# Mutations in a minibinder against a YbaB/EbfC family protein

The target is a YbaB/EbfC DNA-binding family protein from Pseudonocardiaceae.

Target sequence: MSEGTARDLFSGDPAAIEAGLDDWVAELERNAEHYQELQRRVDDVRLTATSPNGAVTVTVDASGALVDATFTPKVLNTAPEELGRQLMAAVGQARARITDEVGRAAAETVGGDGAQRITGYYREKFGVPDERPGRRDRAEDVDGSVYHQEGF

Starting binder sequence: SPPTPEDVELARLIVRIARRRLEAAKAADGANAPRIQRKIEGVEELLRQVEAGKMSFQEFEYKLALVLAQ

Predicted starting complex, target first:
Amino acid sequence: MSEGTARDLFSGDPAAIEAGLDDWVAELERNAEHYQELQRRVDDVRLTATSPNGAVTVTVDASGALVDATFTPKVLNTAPEELGRQLMAAVGQARARITDEVGRAAAETVGGDGAQRITGYYREKFGVPDERPGRRDRAEDVDGSVYHQEGF
Amino acid sequence: SPPTPEDVELARLIVRIARRRLEAAKAADGANAPRIQRKIEGVEELLRQVEAGKMSFQEFEYKLALVLAQ
Repeated sequence: MSEGTARDLFSGDPAAIEAGLDDWVAELERNAEHYQELQRRVDDVRLTATSPNGAVTVTVDASGALVDATFTPKVLNTAPEELGRQLMAAVGQARARITDEVGRAAAETVGGDGAQRITGYYREKFGVPDERPGRRDRAEDVDGSVYHQEGF
Repeated sequence: SPPTPEDVELARLIVRIARRRLEAAKAADGANAPRIQRKIEGVEELLRQVEAGKMSFQEFEYKLALVLAQ
């Protein structure tokens, strides 16, 4: 089943494409109050996860942005490089729940094809987590775990 | 993912349609004209982001719905 994207309307003769797109835009306009409610719910999303070794707990919002992080005494027995991996694992765990959380909100507010489109966007962005997120290279792009400070 | 050239052309067509509908609505409802004008500006900004390669087409579709809902 298509995810109901505008691309699905982009084949055929030009007049049919424009009429299909016009109907599509009109549907979005008619559903405005439900999209407003969805936006409020999405703005309030907070998802919390604790790293596998228990050293760090993070909270992300629906954009995947890190909005809080706390540490336990286990950090004292965690090498700095390993703490970075623990932080990123916790972030990944929290982000993996975004799609389901937003998808449920979309189903309850917008419903129908709109909810599927929104879920598809979040699935493309945050996906479904693998059994084990692959560690590819590890340039130091996690240096910025920049937890609270940048300019050390 | 970055928008393809076809995605950009589709976004341009969509925004043209959305602006046409919004301009008609603004002409018909002067009391809401400022709110409708902000929607027009919002859809134009989304198009600029797609054209700049800063927004995927799927993200454009979602955010377009939010702008039209304001």

All structures and binding outcomes described here are computed predictions, not measurements.

Variant 1. R20H with Q58E leaves predicted binding essentially unchanged. In binder helix 1, His20 loses the arginine's salt bridges to target Glu18 and Asp22. In helix 3, Glu58 trades contact with target Tyr121 for a salt bridge to Arg7, but lies near the like-charged Glu124. Gains and losses may cancel, and the starting design remains the parent.

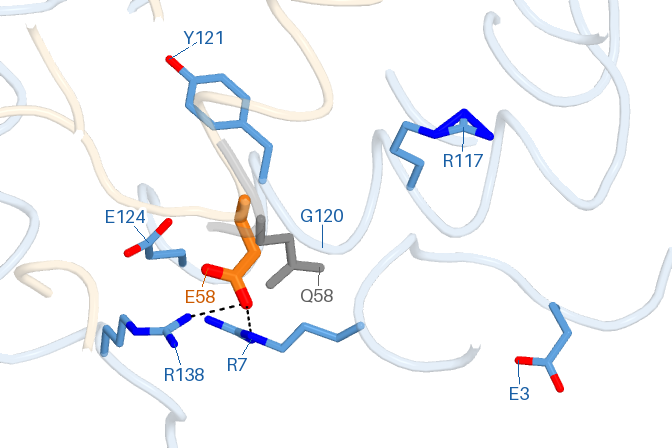
Q58E near target Arg7, Tyr121 and Glu124, with the old side chain gray, the new one orange and target residues blue. Only one of the repeated predictions is pictured each time, with dashes for its possible hydrogen bonds; the discussion ignores those that don't recur across predictions.

Variant 2. For L64M, the predicted binding outlook is neutral. Leu64 in helix 3 rests against target Trp24 and Leu28, whereas the more flexible methionine makes no lasting contact. The contacts do not explain why this costs so little. The parent is kept.

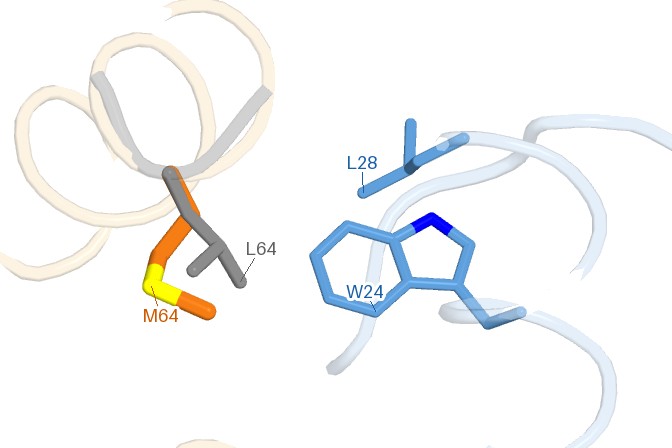
L64M with target Trp24 and Leu28.

Variant 3. The L10M and L64Y pair seems to hurt predicted binding and is dropped. The parent's Leu10, in helix 1, touches target Ala6, Arg7, Phe10 and Leu21, while Leu64 meets Trp24 and Leu28. The variant cannot be placed reliably on the target, so its contacts are unknown.

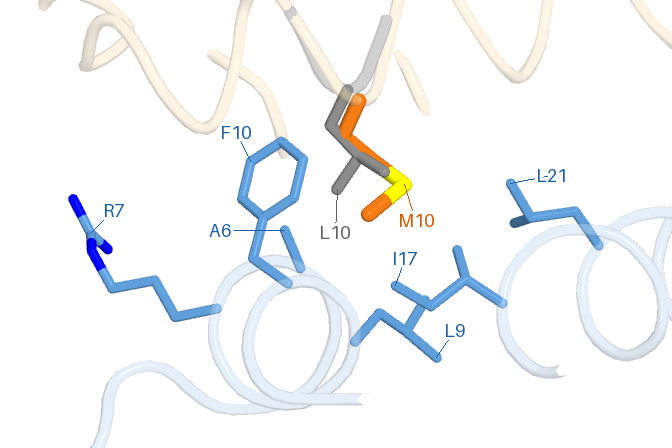
L10M with target Ala6, Arg7, Phe10 and Leu21.

Variant 4. L66F greatly strengthens predicted binding. Leu66 in helix 3 reaches only target Gln39, but phenylalanine also meets Tyr35, Leu38 and Ile118. The larger ring probably covers hydrophobic surface that leucine leaves open, outweighing contacts lost by binder Ala65 and Ala69. This variant becomes the parent.

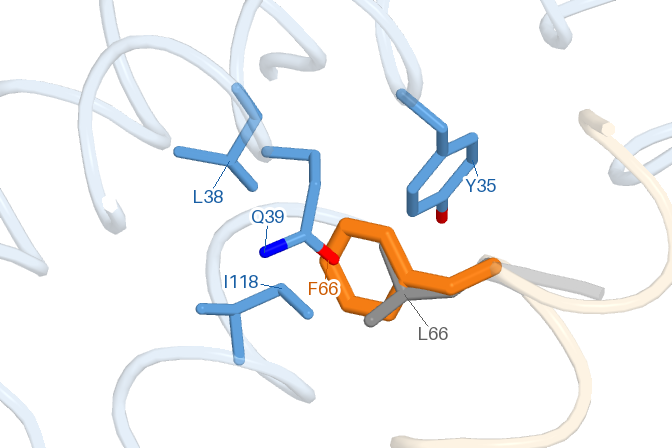
L66F with target Tyr35, Leu38, Gln39 and Ile118.

Variant 5. For L13E with A18V, both in helix 1, the predicted outlook is negative. Val18 sits more fully against target Val25 than alanine does, but Glu13 only grazes Leu21, which leucine covers. A charge may suit this nonpolar patch poorly, though the effects are not separated. Neither mutation is kept.

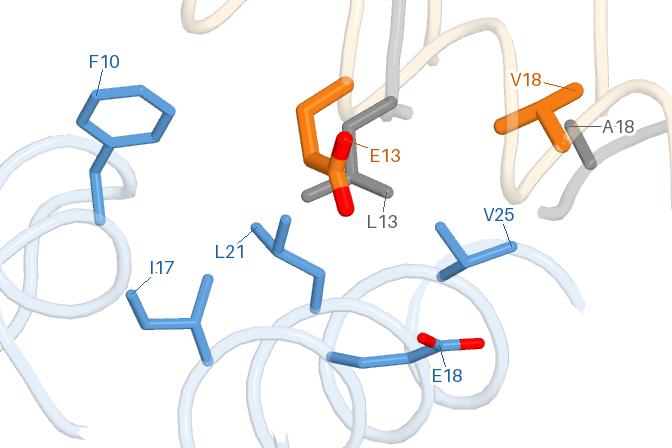
L13E and A18V with target Phe10, Leu21 and Val25.

Variant 6. Combining L64W and A69G appears to hurt predicted binding badly. Trp64 adds target Val25 to the leucine's contacts, while Gly69, near the end of helix 3, loses target Ala32 but keeps a backbone hydrogen bond to Gln36. Tryptophan's bulk or glycine's tendency to loosen helices could be responsible. The parent stands.

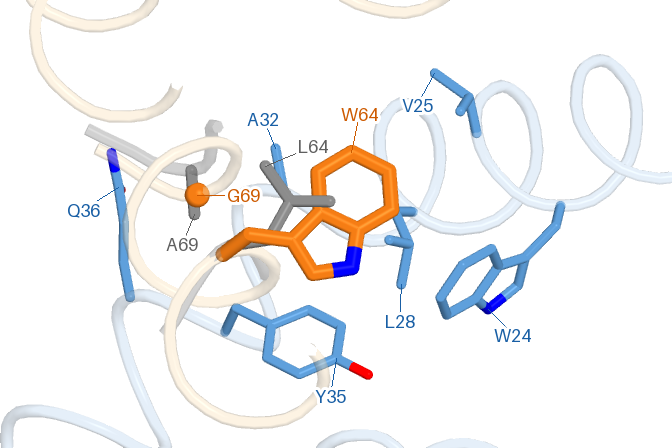
L64W and A69G with target Trp24, Val25, Leu28, Ala32 and Gln36.

Variant 7. A25R with F66L strengthens predicted binding, and this variant becomes the parent. Ala25 in helix 1 has no steady contact, whereas arginine forms a salt bridge with target Glu29. The restored Leu66 gives up target Leu38 and Ile118. Only A25R now distinguishes the binder from the start, so the new charge pair probably explains the advance over that design.

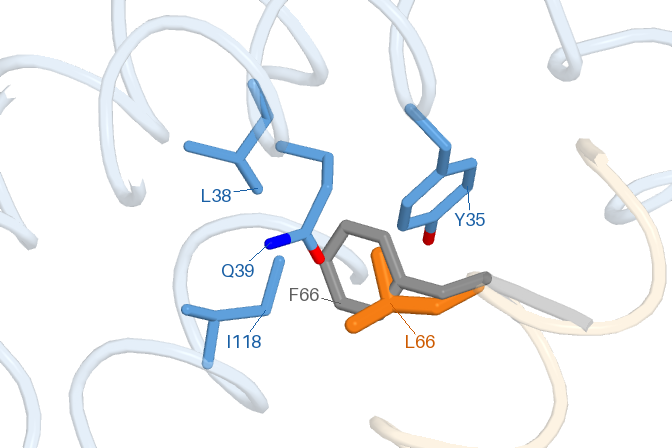
F66L with target Tyr35, Leu38, Gln39 and Ile118.

Variant 8. For I17V with E61L, the predicted outlook is strongly negative. The shorter Val17 in helix 1 loses target Val25 and picks up Glu18. In helix 3, Leu61 still touches target Trp24 and Arg117, but lacks the glutamate's contact with Thr5 and hydrogen bond to the Ala6 backbone. Either loss may matter, and both mutations are discarded.

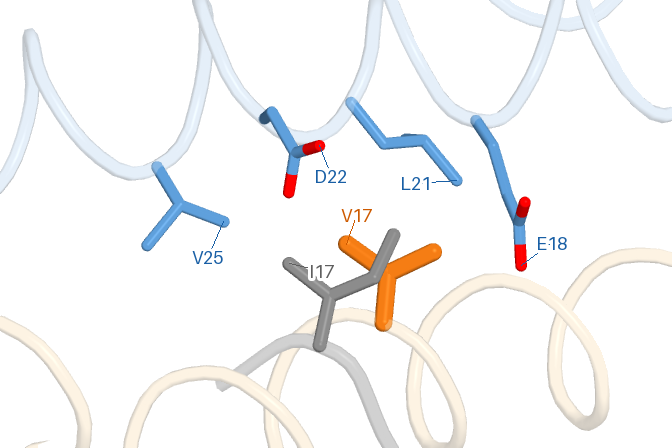
I17V with target Glu18, Leu21, Asp22 and Val25.

Variant 9. The Q58N and L66F pair seems to help predicted binding and is carried forward. Gln58 lies against target Gly120 and Tyr121, whereas the shorter asparagine hydrogen-bonds to Arg7 and Glu124. Its neutral amide can serve both oppositely charged partners. Phe66 regains target Leu38, and binder Glu61 adds a hydrogen bond to target Thr5. Each mutation's share is unresolved.

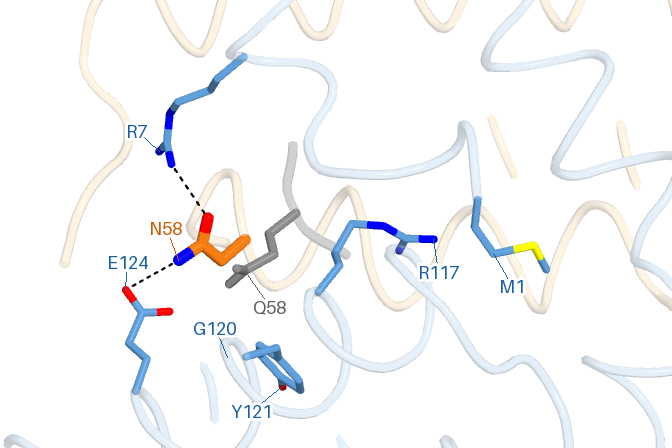
Q58N with target Arg7, Gly120, Tyr121 and Glu124.

Variant 10. L13A with E59V greatly weakens predicted binding and is dropped. Ala13 scarcely reaches target Leu21, while Val59 in helix 3 retains the glutamate's contact with target Tyr121. Lost hydrophobic coverage is a plausible cause, although valine is also less suited to a helix.

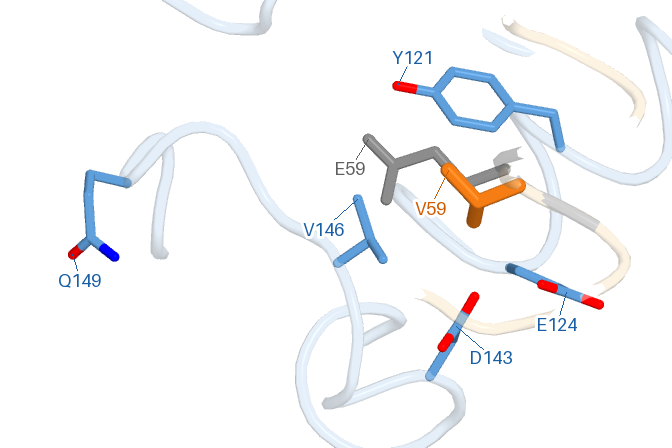
E59V with target Tyr121 and Glu124.

Variant 11. For G53N, the predicted outlook is negative, so the parent is kept. Neither glycine nor asparagine at this binder loop position steadily touches the target, so contacts offer no explanation. The loop may depend on glycine's backbone freedom.

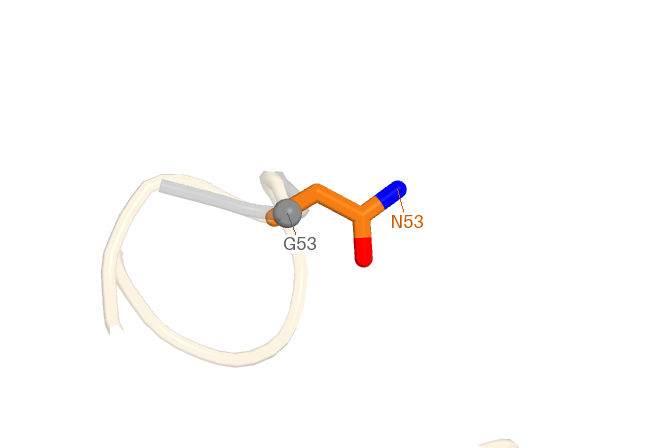
G53N, with no target residue close enough to be drawn.

Variant 12. L13K seems to hurt predicted binding severely and is not kept. Lysine still touches target Leu21, but binder Glu9 loses target Phe10, and binder Asn58 loses its hydrogen bond to target Glu124. This single mutation suggests that a flexible, charged chain cannot replace leucine's compact hydrophobic surface here.

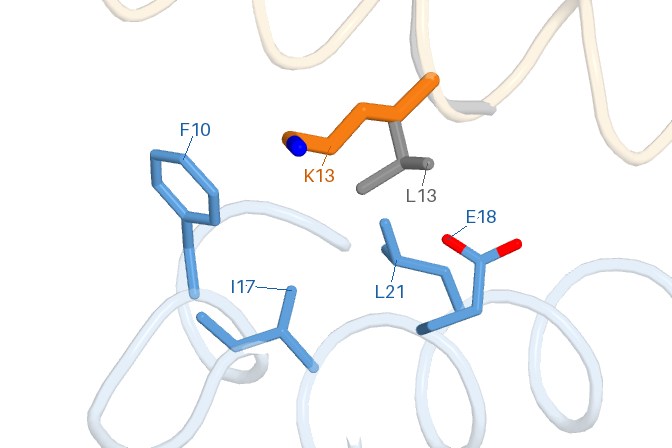
L13K with target Phe10, Ile17, Glu18 and Leu21.

Variant 13. E61Y with A69V greatly weakens predicted binding. Tyr61 reaches target Phe10 and hydrogen-bonds to Arg117, but forfeits the bonds to Thr5 and the Ala6 backbone. Val69 exchanges target Ala32 for Leu28 and Tyr35. The binder shifts, and its Leu10 leaves target Ala6 and Arg7, suggesting that the larger residues disturb the fit. The parent stands.

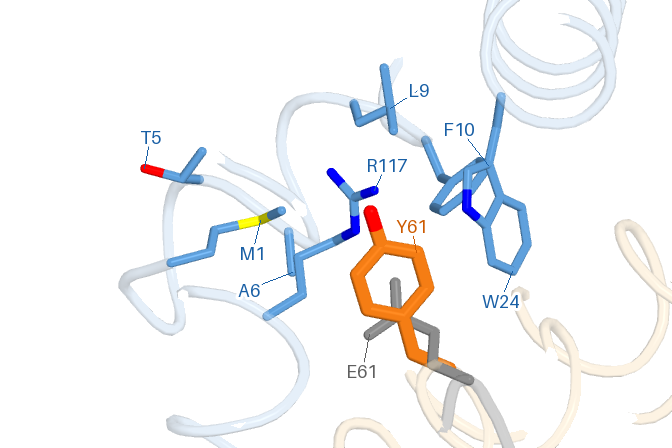
E61Y with target Thr5, Ala6, Phe10, Trp24 and Arg117.

Variant 14. For R21A with E61K, the predicted outlook is strongly negative. Arg21 in helix 1 bridges target Asp22 and Glu29 and lies across Val25 and Ala26, none of which alanine holds. Lys61 reverses the charge near target Arg117, loses the glutamate's hydrogen bonds and touches only Phe10. The binder shifts, plausibly because both helices lose anchors. Neither mutation is retained.

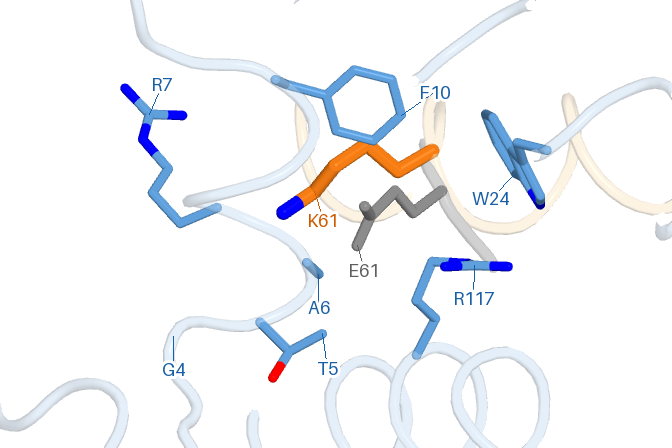
E61K with target Thr5, Ala6, Phe10, Trp24 and Arg117.

Variant 15. D7S appears to hurt predicted binding badly and is dropped. Serine in helix 1 replaces the salt bridge to target Arg7 with a hydrogen bond to Glu3. Binder Leu10, Phe57 and Asn58 also lose contact with that arginine, suggesting that the aspartate holds it in place for them.

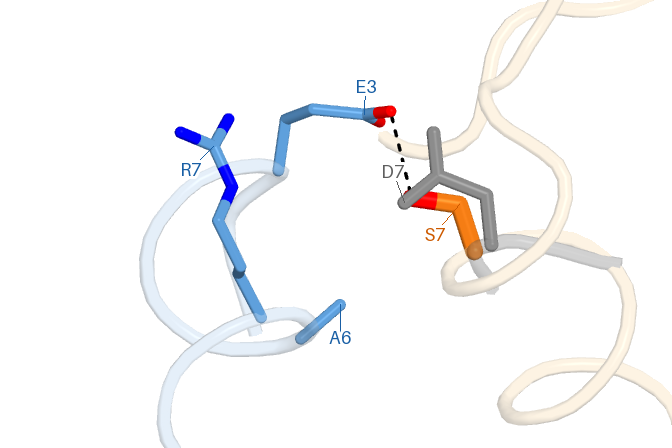
D7S with target Glu3, Ala6 and Arg7.

Variant 16. R21Y with E61L greatly weakens predicted binding. Tyr21 keeps target Val25 and hydrogen-bonds to Glu29, but cannot form the arginine's salt bridges. Leu61 touches target Ala6 and Trp24 without the glutamate's hydrogen bonds. A new salt bridge from binder Lys39 to target Glu29 apparently fails to compensate, and the parent stands.

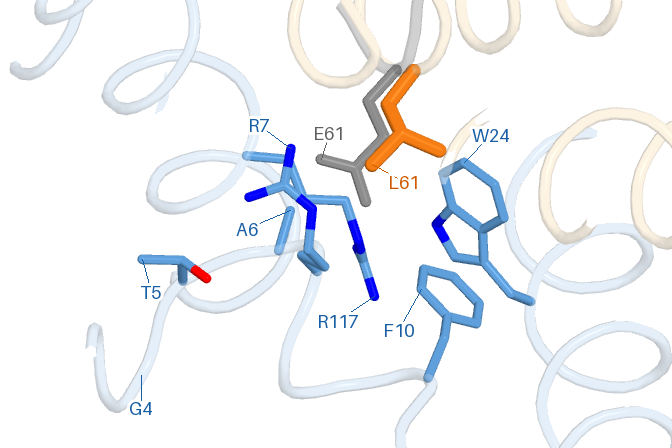
E61L with target Thr5, Ala6, Trp24 and Arg117.

Variant 17. For L13R with Y62F, the predicted outlook is strongly negative. Arg13 still touches target Leu21 but, like lysine, brings a charge to it. In helix 3, Phe62 keeps target Ile118, Tyr121 and Tyr122, yet lacks the hydroxyl that hydrogen-bonds to Tyr122. Position 13 could explain the decline alone, leaving the hydroxyl's value uncertain. Both mutations are discarded.

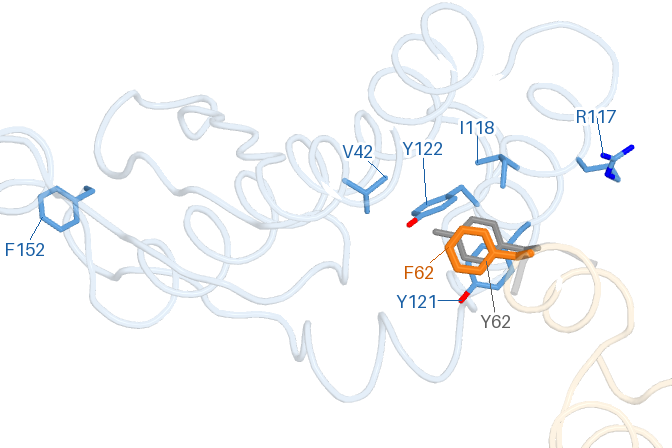
Y62F with target Ile118, Tyr121 and Tyr122.

Variant 18. The E6S and A69L pair seems to hurt predicted binding greatly and is dropped. Ser6 in helix 1 loses the glutamate's contact with target Phe10. Leu69 adds target Tyr35 but loses the backbone hydrogen bond to Gln36. Binder Asn58 and Glu61 also lose hydrogen bonds, hinting at a wider disturbance.

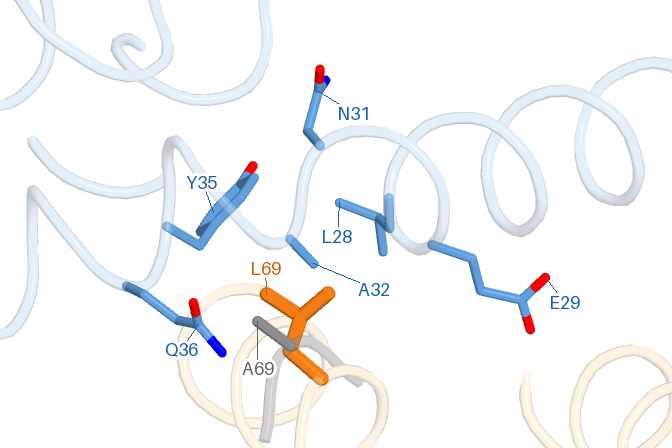
A69L with target Ala32, Tyr35 and Gln36.

Variant 19. F57L with F66L weakens predicted binding, and the parent is kept. In helix 3, Leu57 loses the ring's contact with target Arg7, and Leu66 no longer reaches target Leu38. Both smaller side chains cover less of the target, and either may contribute.

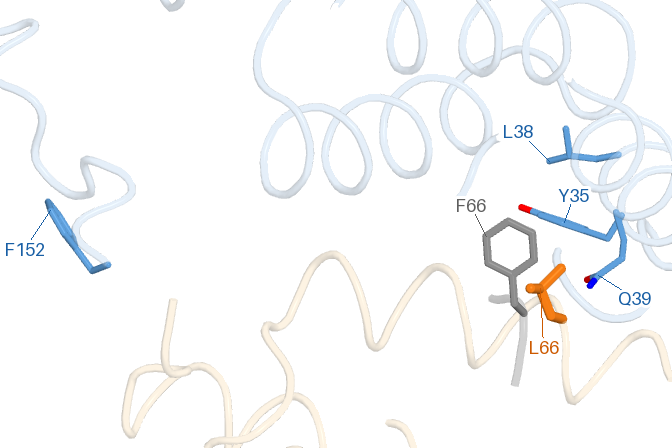
F66L with target Tyr35, Leu38 and Gln39.

The best design is variant 9, carrying A25R, Q58N and L66F. Its modelled interface is confident, and its predicted binding is far better than that of the start.

Final binder sequence: SPPTPEDVELARLIVRIARRRLEARKAADGANAPRIQRKIEGVEELLRQVEAGKMSFNEFEYKLAFVLAQ

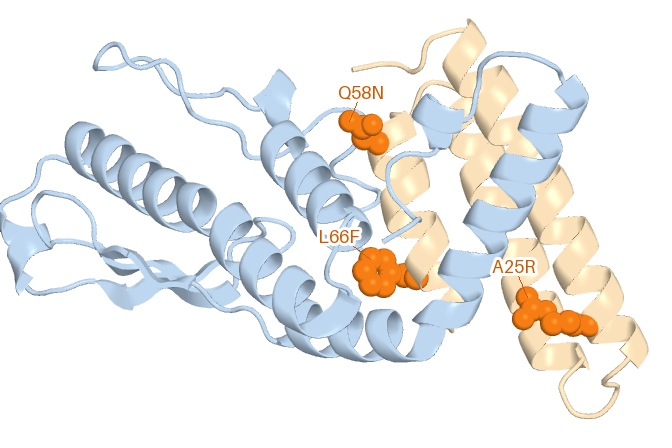
The final complex, with the target pale blue, the binder pale orange and side chains that differ from the start as orange spheres.

Along binder helix 1, the predictions favor hydrophobic residues flanked by complementary charges. Leu10, Leu13, Ile14 and Ile17 cover target Leu21 and its surroundings. Asp7 pairs with target Arg7, and arginines at 16, 20, 21 and 25 meet the target's acidic Glu18, Asp22 and Glu29, although position 20 appears more tolerant.

Along helix 3, they favor aromatic rings at 57, 62 and 66, against target Arg7, Tyr121 and Leu38 respectively, with leucines at 64 and 68 near target Leu28. Position 58 suits a short, neutral amide between target Arg7 and Glu124, and position 61 a glutamate that hydrogen-bonds to target Thr5 and Ala6.

Single mutations argue against lysine at binder position 13, serine at 7 and asparagine at 53. Paired mutations, with less certainty, argue against other charged or small residues at 13, large aromatics at 64, and replacing Arg21, Glu61 or Ala69.